# Antibody substitutions against a tautomerase-like protein

A tryptophan, the only one in the target, sits in a helical stretch beside a methionine, a pair of aspartates and a proline. The target is a 4-oxalocrotonate tautomerase-like domain-containing protein from Alphaproteobacteria, and the binder is an antibody Fv.

Target: MPHVMLHLAAGRSEAEKRRLADALADAVTAAIGSPADTISVAIEDVPMDDWPQFHRREIVARPALLFRPPGYTL

Starting Fv: VH: QVQLVQSGAEVKKPGASVKVSCKASGYDFDVYLINWMRQAPGQGLEWMGWIRAENGRTTYADKFQGRVTFTLDTSISTAYMELSRLRSDDTAVYYCARGFKMGEIYLVAKWGQGTLVTVSS VL: DVVMTQSPLSLPVTLGQPASISCRSSQSLRVSIGLDQLHWYLQKPGQSPQLLIYLAQYRNWGVPDRFSGSGSGTDFTLKISRVEAEDVGVYYCMQALQTPPTFGQGTKLEIK

Predicted complex (target, then binder):
Amino acid sequence: MPHVMLHLAAGRSEAEKRRLADALADAVTAAIGSPADTISVAIEDVPMDDWPQFHRREIVARPALLFRPPGYTL
Amino acid sequence: QVQLVQSGAEVKKPGASVKVSCKASGYDFDVYLINWMRQAPGQGLEWMGWIRAENGRTTYADKFQGRVTFTLDTSISTAYMELSRLRSDDTAVYYCARGFKMGEIYLVAKWGQGTLVTVSS
Amino acid sequence: DVVMTQSPLSLPVTLGQPASISCRSSQSLRVSIGLDQLHWYLQKPGQSPQLLIYLAQYRNWGVPDRFSGSGSGTDFTLKISRVEAEDVGVYYCMQALQTPPTFGQGTKLEIK
């Protein structure tokens, strides 16, 4: 029962988010074999201007959860 | 809610100094830059520089180097801009604006309401 | 310094009609990660600037979808699909590639 929560800087269209959600679900099936009907994908927009604070609170503060670190620093 | 609230309008004579305050609220003050911009009446926008709220490091536009000073009081989440040796062409609305740098990205989105500084003899 | 040139400088528009604003930079604003360091602002009468479009193409939080940005490198366009009365003001592009960040001269949009 995988659930993907994607935080995404705001500004992408509904259609782009739909395609992205489908691609993420497909990647979960490909990587760990989960059936499509068991996968849910949520996308939450973060205002780009708030990204530095989100980064501090959700990325920097949670190193044990971080399987792929960002290539940028703030 | 993110807010930047600036001090009130000032009327100054040539040769004086002015200090504008910018009080921030609704976010982690030390995570961002504070930019200072100005806009002469009926004209476009001009960047004056920024200060890093994290450590107080400043970058000044060359045009203002030697006349402008940016400071912080982090205990009250406030930034200050002081411009000295005022002349009549310094008459403008002065804005503070929250910004950040992230890798090669630089963004400024939240602006204060502006402070009119009038310099007249 | 990077010079930003806007056209037109004055843009009278009939309500409900589209509007288009051009911005050109004296050098490419594209960085190695494939993003263009260009932002669009609206300054409504008596107000401070507000961010409309960042990185050439992304709508800022709360900006209506009638606003769109396009272009890359040195040529950029802001479009309004149907102009509303609240869209009146001066539009600025700003390059964010290098210090000092610089603005276009502004485009004054008015309802005729």
């Amino acid at each position: 029962m995988p659930h993907v929560m994607l935080h995404l800087a705001a500004g992408r269209s509904e259609a782009e988010k739909r395609r992205l959600a489908d691609a993420l679900a497909d990647a979960v099936t490909a990587a760990i074999g989960s059936p499509a009907d068991t996968i849910s994908v949520a996308i939450e927009d973060v205002p780009m201007d708030d990204w530095p604070q989100f980064h501090r609170r959700e990325i920097v503060a949670r190193p044990a959860l971080l399987f792929r670190p960002p290539g940028y620093t703030l | 809610q993110v807010q930047l609230v600036q001090s009130g309008a000032e009327v100054k004579k040539p040769g004086a100094s002015v200090k504008v305050s910018c009080k921030a609220s609704g976010y982690d003050f030390d995570v961002y830059l504070i930019n200072w911009m100005r806009q002469a009446p009926g004209q476009g926008l001009e960047w004056m520089g920024w200060i890093r709220a994290e450590n107080g490091r400043t970058t000044y536009a060359d045009k203002f180097q030697g006349r402008v000073t940016f400071t912080l009081d982090t205990s009250i989440s406030t930034a200050y801009m002081e411009l000295s040796r005022l002349r009549s062409d310094d008459t403008a609305v002065y804005y503070c604006a929250r910004g950040f740098k992230m890798g090669e990205i630089y963004l400024v989105a939240k602006w204060g309401q502006g402070t009119l500084v009038t310099v007249s003899s | 310094d990077v010079v930003m040139t806007q056209s037109p400088l004055s843009l009278p528009v009939t309500l409900g009609q589209p509007a288009s604003i051009s911005c050109r930079s004296s050098q490419s604003l594209r960085v190695s990660i494939g993003l263009d360091q260009l932002h669009w602002y609206l300054q409504k009468p008596g107000q401070s600037p507000q961010l409309l479009i960042y990185l050439a193409q992304y709508r800022n939080w709360g900006v209506p979808d009638r606003f769109s940005g396009s272009g890359s490198g040195t040529d950029f366009t802001l479009k309004i699909s149907r102009v509303e009365a609240e869209d009146v003001g001066v539009y600025y592009c700003m390059q964010a590639l290098q210090t000092p960040p610089t603005f276009g001269q502004g485009t004054k949009l008015e309802i005729k």

All structures and binding outcomes here are computational estimates, and none has been measured. Numbering is sequential along each chain. Binder residues are marked VH or VL, and unmarked residues belong to the target. Each design modifies the reference, the best sequence so far, and its substitutions carry forward only where stated.

## Design 1: VH G103P / VL Y58L

VH Gly103 in CDR-H3 shares a backbone hydrogen bond with Thr73, while VL Tyr58 in CDR-L2 lies against Gly11 and hydrogen-bonds to Arg12. The model predicts unaltered binding. Both bonds disappear, though VL Leu58 still meets Gly11, so neither seems essential here.

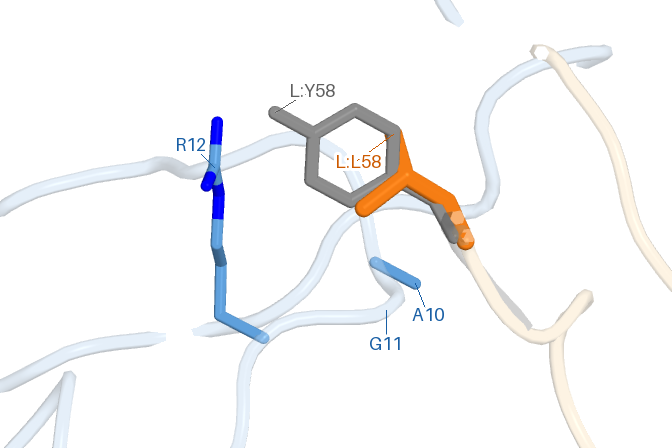
VL Y58L near Gly11 and Arg12, with the old side chain gray, the new one orange and target residues blue. Dashes in these pictures mark polar contacts in a single prediction; some don't hold up in repeat predictions, and the text doesn't count them.

## Design 2: VH Y32I

VH Tyr32 in CDR-H1 hydrogen-bonds to the Asp49 backbone and rests on Pro52 and Gln53. The computed verdict is an impaired binder. Isoleucine makes no lasting contact, and VH Asp28 lets go of Gln53 and Arg57. The shorter side chain probably lacks the reach, and has no hydroxyl to offer.

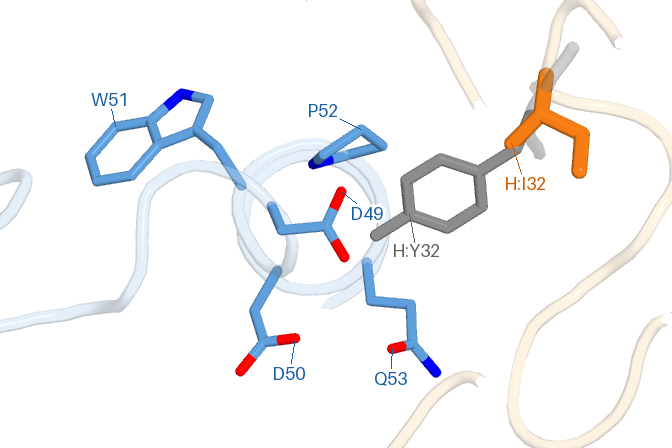
VH Y32I beside Asp49, Pro52 and Gln53.

## Design 3: VH Y32V

Valine replaces the same tyrosine, which spans Asp49, Pro52 and Gln53. The change is predicted to hurt binding. Valine also fails to engage the target. VH Tyr27 and VH Arg98 pick up Gln53, apparently without compensating.

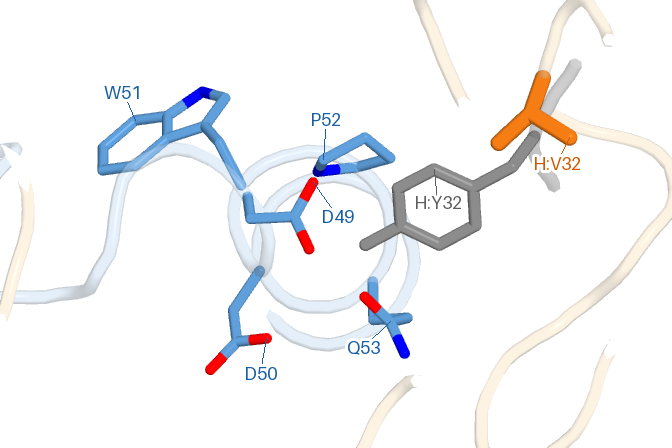
VH Y32V with the target stretch from Asp49 to Gln53.

## Design 4: VH D30Q/F100W/I105W / VL W61H

VH Asp30 forms a salt bridge with Arg56, VH Phe100 covers Met48, Asp49 and Pro52, VH Ile105 touches Met48, and VL Trp61 lies on Asp45 and Pro47. With these substitutions in place, affinity is expected to be lower.

Both new tryptophans meet Met48, and VH Trp100 adds Trp51, but the salt bridge goes and VL His61 keeps only Pro47. Losses at the rim may outweigh the extra central packing, though no single cause is isolated.

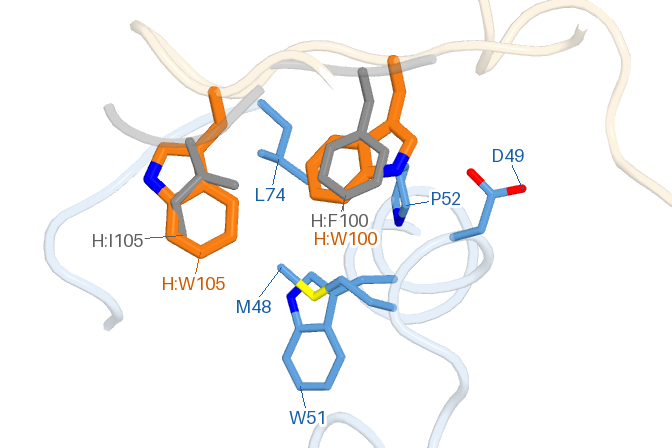
VH F100W/I105W around Met48, Trp51 and Pro52.

## Design 5: VH D28N/R98G

VH Asp28 contacts Gln53 and pairs with Arg57. VH Arg98, at the base of CDR-H3, forms salt bridges with Asp49 and Asp50 and bonds to the Asp49 backbone. The substitutions yield a looser binder in the model. VH Asn28 finds a hydrogen bond to Arg56, but glycine replaces none of the arginine's contacts. Removing a positive charge opposite the aspartates is a likely cost.

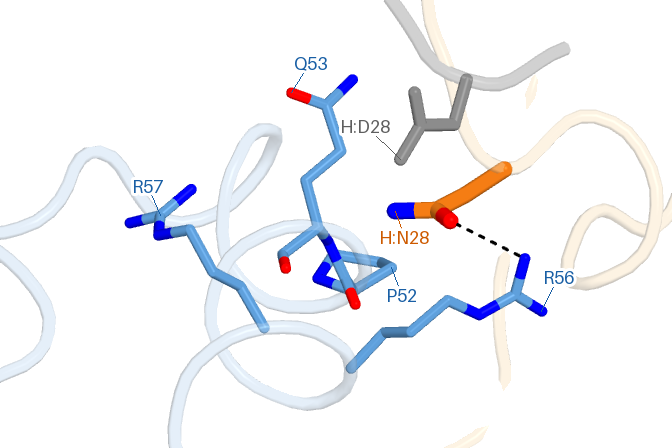
VH D28N near Gln53, Arg56 and Arg57.

## Design 6: VH Y32M / VL Y54D

VH Tyr32 bonds to the Asp49 backbone, while the framework residue VL Tyr54 bonds to the Ala10 backbone and leans on Met48. Predicted affinity falls far below that of the reference. The complex cannot be placed reliably, so blaming the missing tyrosine hydroxyls and rings is only an inference.

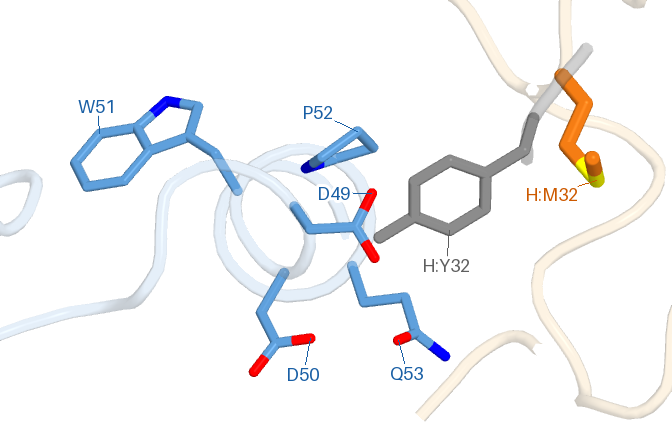
VH Y32M with Asp49, Pro52 and Gln53.

## Design 7: VH L107F / VL D36N

VH Leu107 in CDR-H3 touches Met48, and VL Asp36 in CDR-L1 has no stable target contact. The model predicts improved binding, and this design becomes the reference.

VH Phe107 covers both Met48 and Asp49, and VH Phe100 gains Leu74, although VH Arg98 releases Asp50. The broader ring plausibly fits this helical surface better. VL Asn36 stays off the target, but an indirect contribution remains possible.

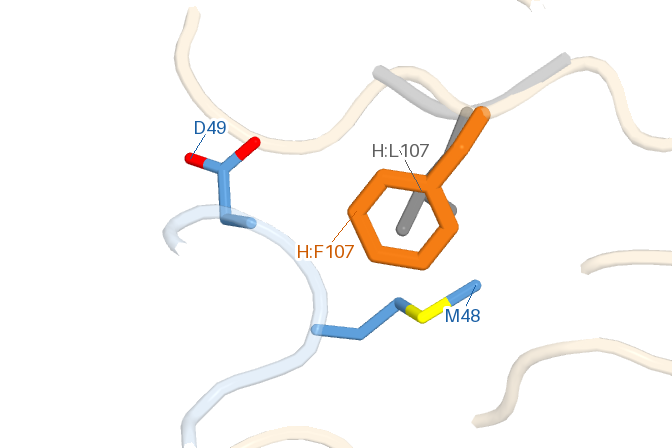
VH L107F beside Met48 and Asp49.

## Design 8: VH R57E/M102I/F107L / VL R59L

VH Met102 sits among Trp51, Tyr72 and Leu74, and VH Phe107 covers Met48 and Asp49. VL Arg59 grazes Ala10 and Gly11, and VH Arg57 has no regular partner. This variant is computed to be a poorer binder. VH Ile102 keeps the methionine's partners, but the packing gained on Asp49 and Leu74 in design 7 disappears. That fits a preference for VH Phe107 without isolating it.

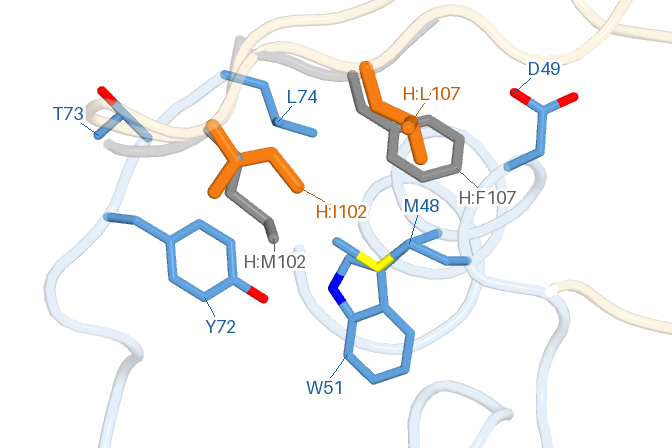
VH M102I/F107L among Met48, Asp49, Trp51, Tyr72 and Leu74.

## Design 9: VH Y32W/F100V / VL Y58F/W61A

VH Tyr32 and VH Phe100 both meet Asp49 and Pro52, VL Tyr58 bonds to Arg12, and VL Trp61 touches Ala10 and Pro47. The change is predicted to hurt binding severely. No dependable arrangement emerges, so contacts cannot explain the result.

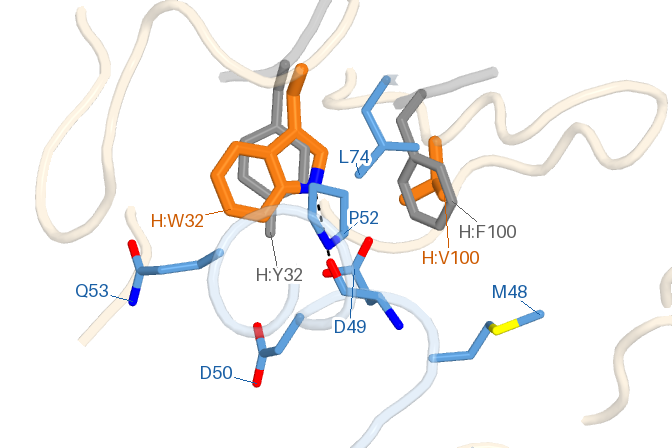
VH Y32W/F100V with Met48, Asp49, Pro52 and Gln53.

## Design 10: VH Y32W/I105Y/F107R / VL Y54D

VH Tyr32 and VL Tyr54 bond to the target backbone, VH Phe107 covers Met48 and Asp49, and VH Ile105 only brushes Met48. Once these substitutions are in, expected affinity is much lower. The binding geometry is uncertain, but removing both hydroxyls and putting charges near the nonpolar Met48 could each be costly.

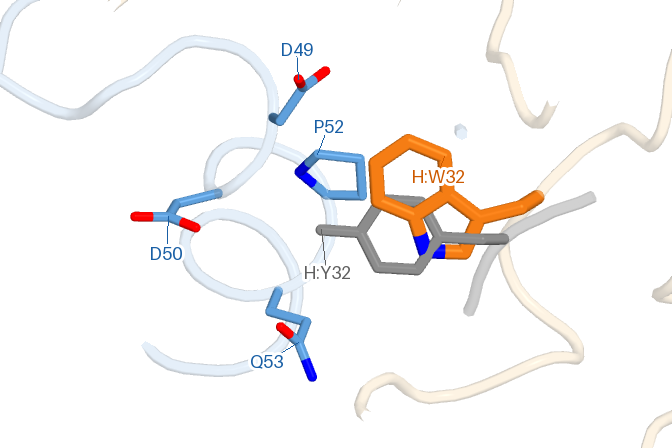
VH Y32W with Asp49, Pro52 and Gln53.

## Design 11: VH F100Y/M102E

VH Phe100 contacts Met48, Asp49, Pro52 and Leu74, while VH Met102 meets Trp51, Tyr72 and Leu74. The pair yields a far looser predicted binder. VH Tyr100 keeps only Pro52, VH Glu102 disengages, and VL Tyr58 loses Arg12. The largely hydrophobic patch probably cannot repay the cost of stripping water from the added polar groups, especially a carboxylate.

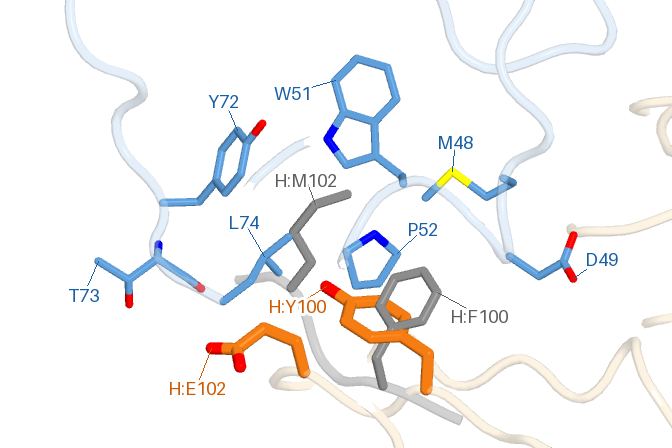
VH F100Y/M102E near Met48, Trp51, Pro52, Tyr72 and Leu74.

## Design 12: VH Y32N

Asparagine replaces the tyrosine that bonds to Asp49 and covers Pro52 and Gln53. Modelled affinity stands far below that of the reference. There is no trustworthy structure to inspect, but polarity alone seems unable to replace tyrosine's ring and length.

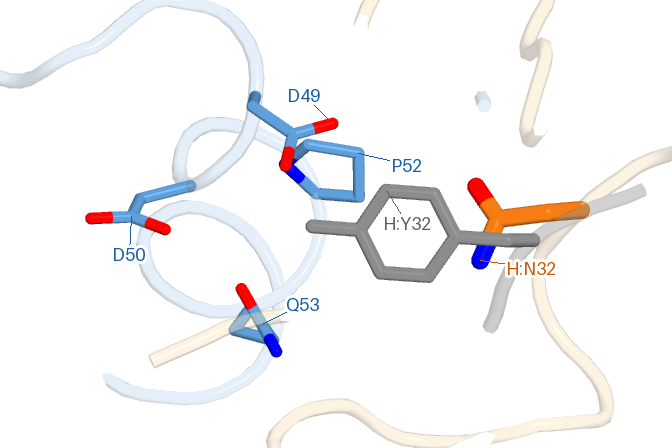
VH Y32N with Asp49, Asp50, Pro52 and Gln53.

## Design 13: VL Y54V

VL Tyr54 links the Ala10 backbone and Met48. The model predicts strongly impaired binding. Valine retains Met48 but cannot bond to Ala10. VH Phe100 also loses Leu74, VH Met102 loses Trp51, and VL Tyr58 loses its Arg12 bond. This framework tyrosine may therefore help seat both chains.

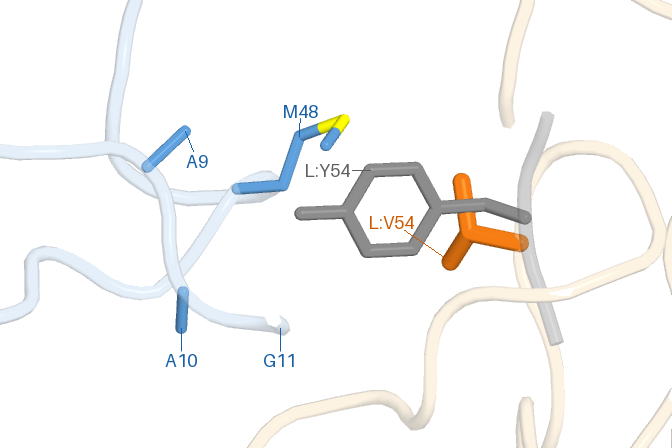
VL Y54V near Ala10 and Met48.

## Design 14: VH V31Q

VH Val31 in CDR-H1 rests against Pro52 and Arg56. The computed verdict is an improved binder, which becomes the reference.

Glutamine keeps both partners, adds Gln53 and hydrogen-bonds to the Pro52 backbone. VH Tyr32 gains a bond to Gln53 as VH Asp28 releases that residue. The longer side chain probably helps by preserving the packing while bringing an amide to a backbone carbonyl.

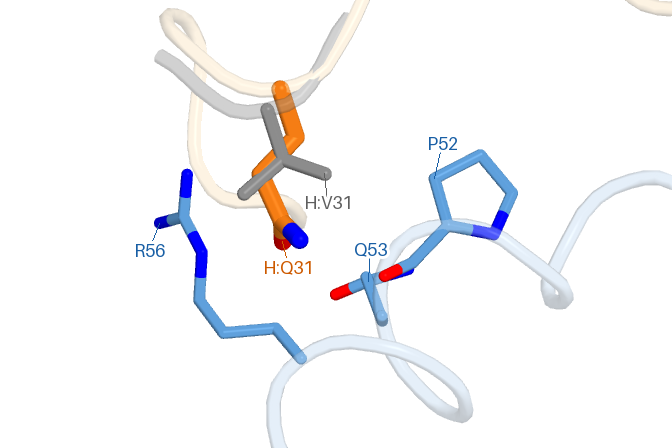
VH V31Q beside Pro52, Gln53 and Arg56.

## Design 15: VH E54A / VL Q37M/R59I/P101A

VL Arg59 in CDR-L2 skims Ala10 and Gly11, while VH Glu54, VL Gln37 and VL Pro101 make no sustained contact. The change is predicted to help binding, and all four substitutions enter the reference.

VL Ile59 forms a main-chain hydrogen bond with Gly11, and the other positions remain unengaged. The branched side chain may favor a suitable loop shape, but credit cannot be assigned to one substitution.

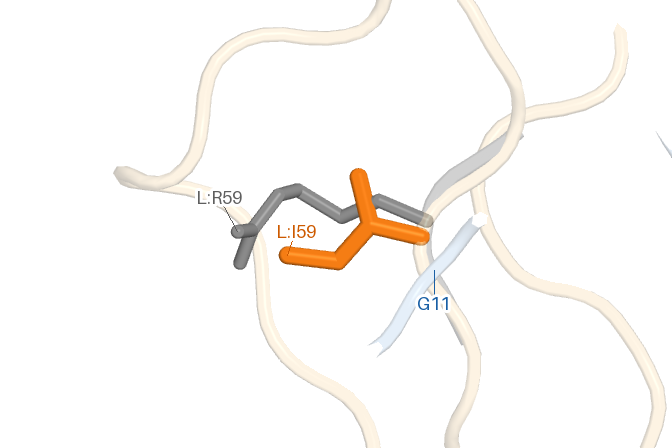
VL R59I beside Gly11.

## Design 16: VH Y32K/R98Q / VL Y54G/Y58N

VH Tyr32 and VH Arg98 hold Asp49, VL Tyr54 bonds to Ala10, and VL Tyr58 bonds to Arg12. With all four replaced, affinity is expected to be far lower. The model settles on no convincing placement, plausibly because both chains lose anchors together.

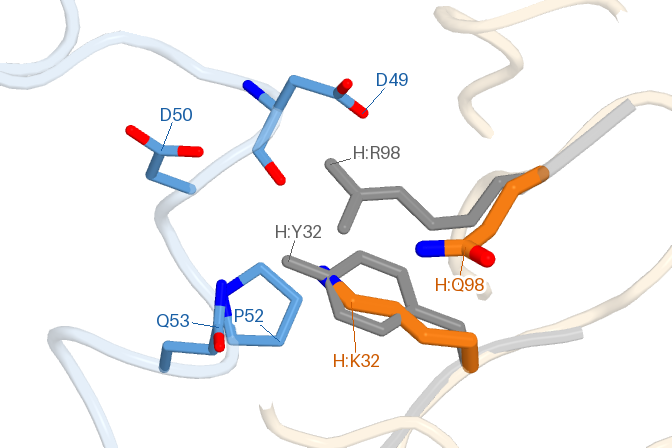
VH Y32K/R98Q laid onto the reference's pose, near Asp49, Asp50, Pro52 and Gln53.

## Design 17: VH F100V/M102Y

VH Phe100 spans Met48, Asp49, Pro52 and Leu74, next to VH Met102 on Trp51, Tyr72 and Leu74. The substitutions yield a much looser binder in the model. Valine keeps only Asp49. VH Tyr102 takes up Met48 and Pro52 but leaves Tyr72, and VH Gly103 loses its Thr73 bond. A ring further along the loop apparently cannot stand in for the original pair.

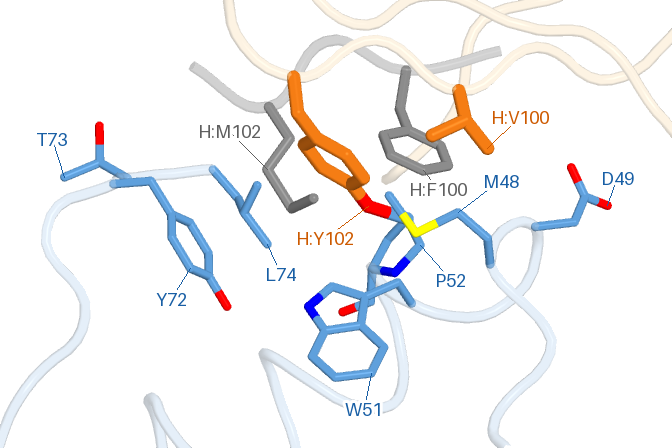
VH F100V/M102Y among Met48, Trp51, Pro52, Tyr72 and Leu74.

## What the target wants

The best sequence overall is design 15, predicted to bind far better than the start. It carries VH V31Q/E54A/L107F and VL D36N/Q37M/R59I/P101A.

Final Fv: VH: QVQLVQSGAEVKKPGASVKVSCKASGYDFDQYLINWMRQAPGQGLEWMGWIRAANGRTTYADKFQGRVTFTLDTSISTAYMELSRLRSDDTAVYYCARGFKMGEIYFVAKWGQGTLVTVSS VL: DVVMTQSPLSLPVTLGQPASISCRSSQSLRVSIGLNMLHWYLQKPGQSPQLLIYLAQYINWGVPDRFSGSGSGTDFTLKISRVEAEDVGVYYCMQALQTPATFGQGTKLEIK

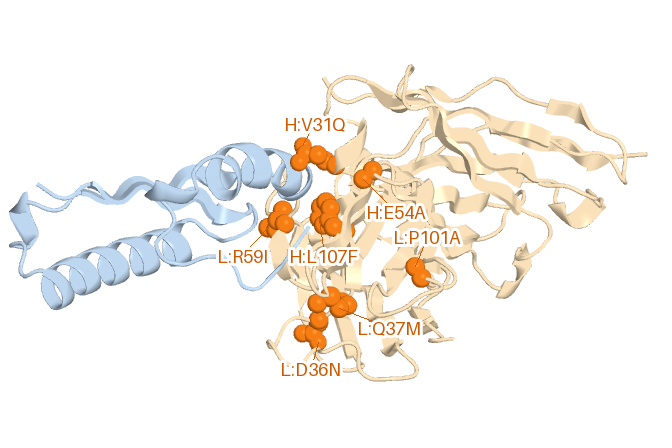
The final complex, with the target pale blue, the binder pale orange and side chains that differ from the start as orange spheres.

The predictions favor tyrosines at VH 32 and VL 54, each pairing ring contact with a hydrogen bond to the target backbone, and glutamine at VH 31 to reach the Pro52 carbonyl. Single substitutions support these choices.

Combined substitutions suggest a positive VH Arg98 opposite Asp49, phenylalanines at VH 100 and VH 107 around Met48, and a nonpolar VH Met102 against Trp51, Tyr72 and Leu74. They also favor the set that includes VL Ile59 beside Gly11, while VH 103 and VL 58 appear more tolerant.

The predictions argue against shortening the anchoring tyrosines, removing the charge that faces Asp49, or placing charged side chains against the hydrophobic patch.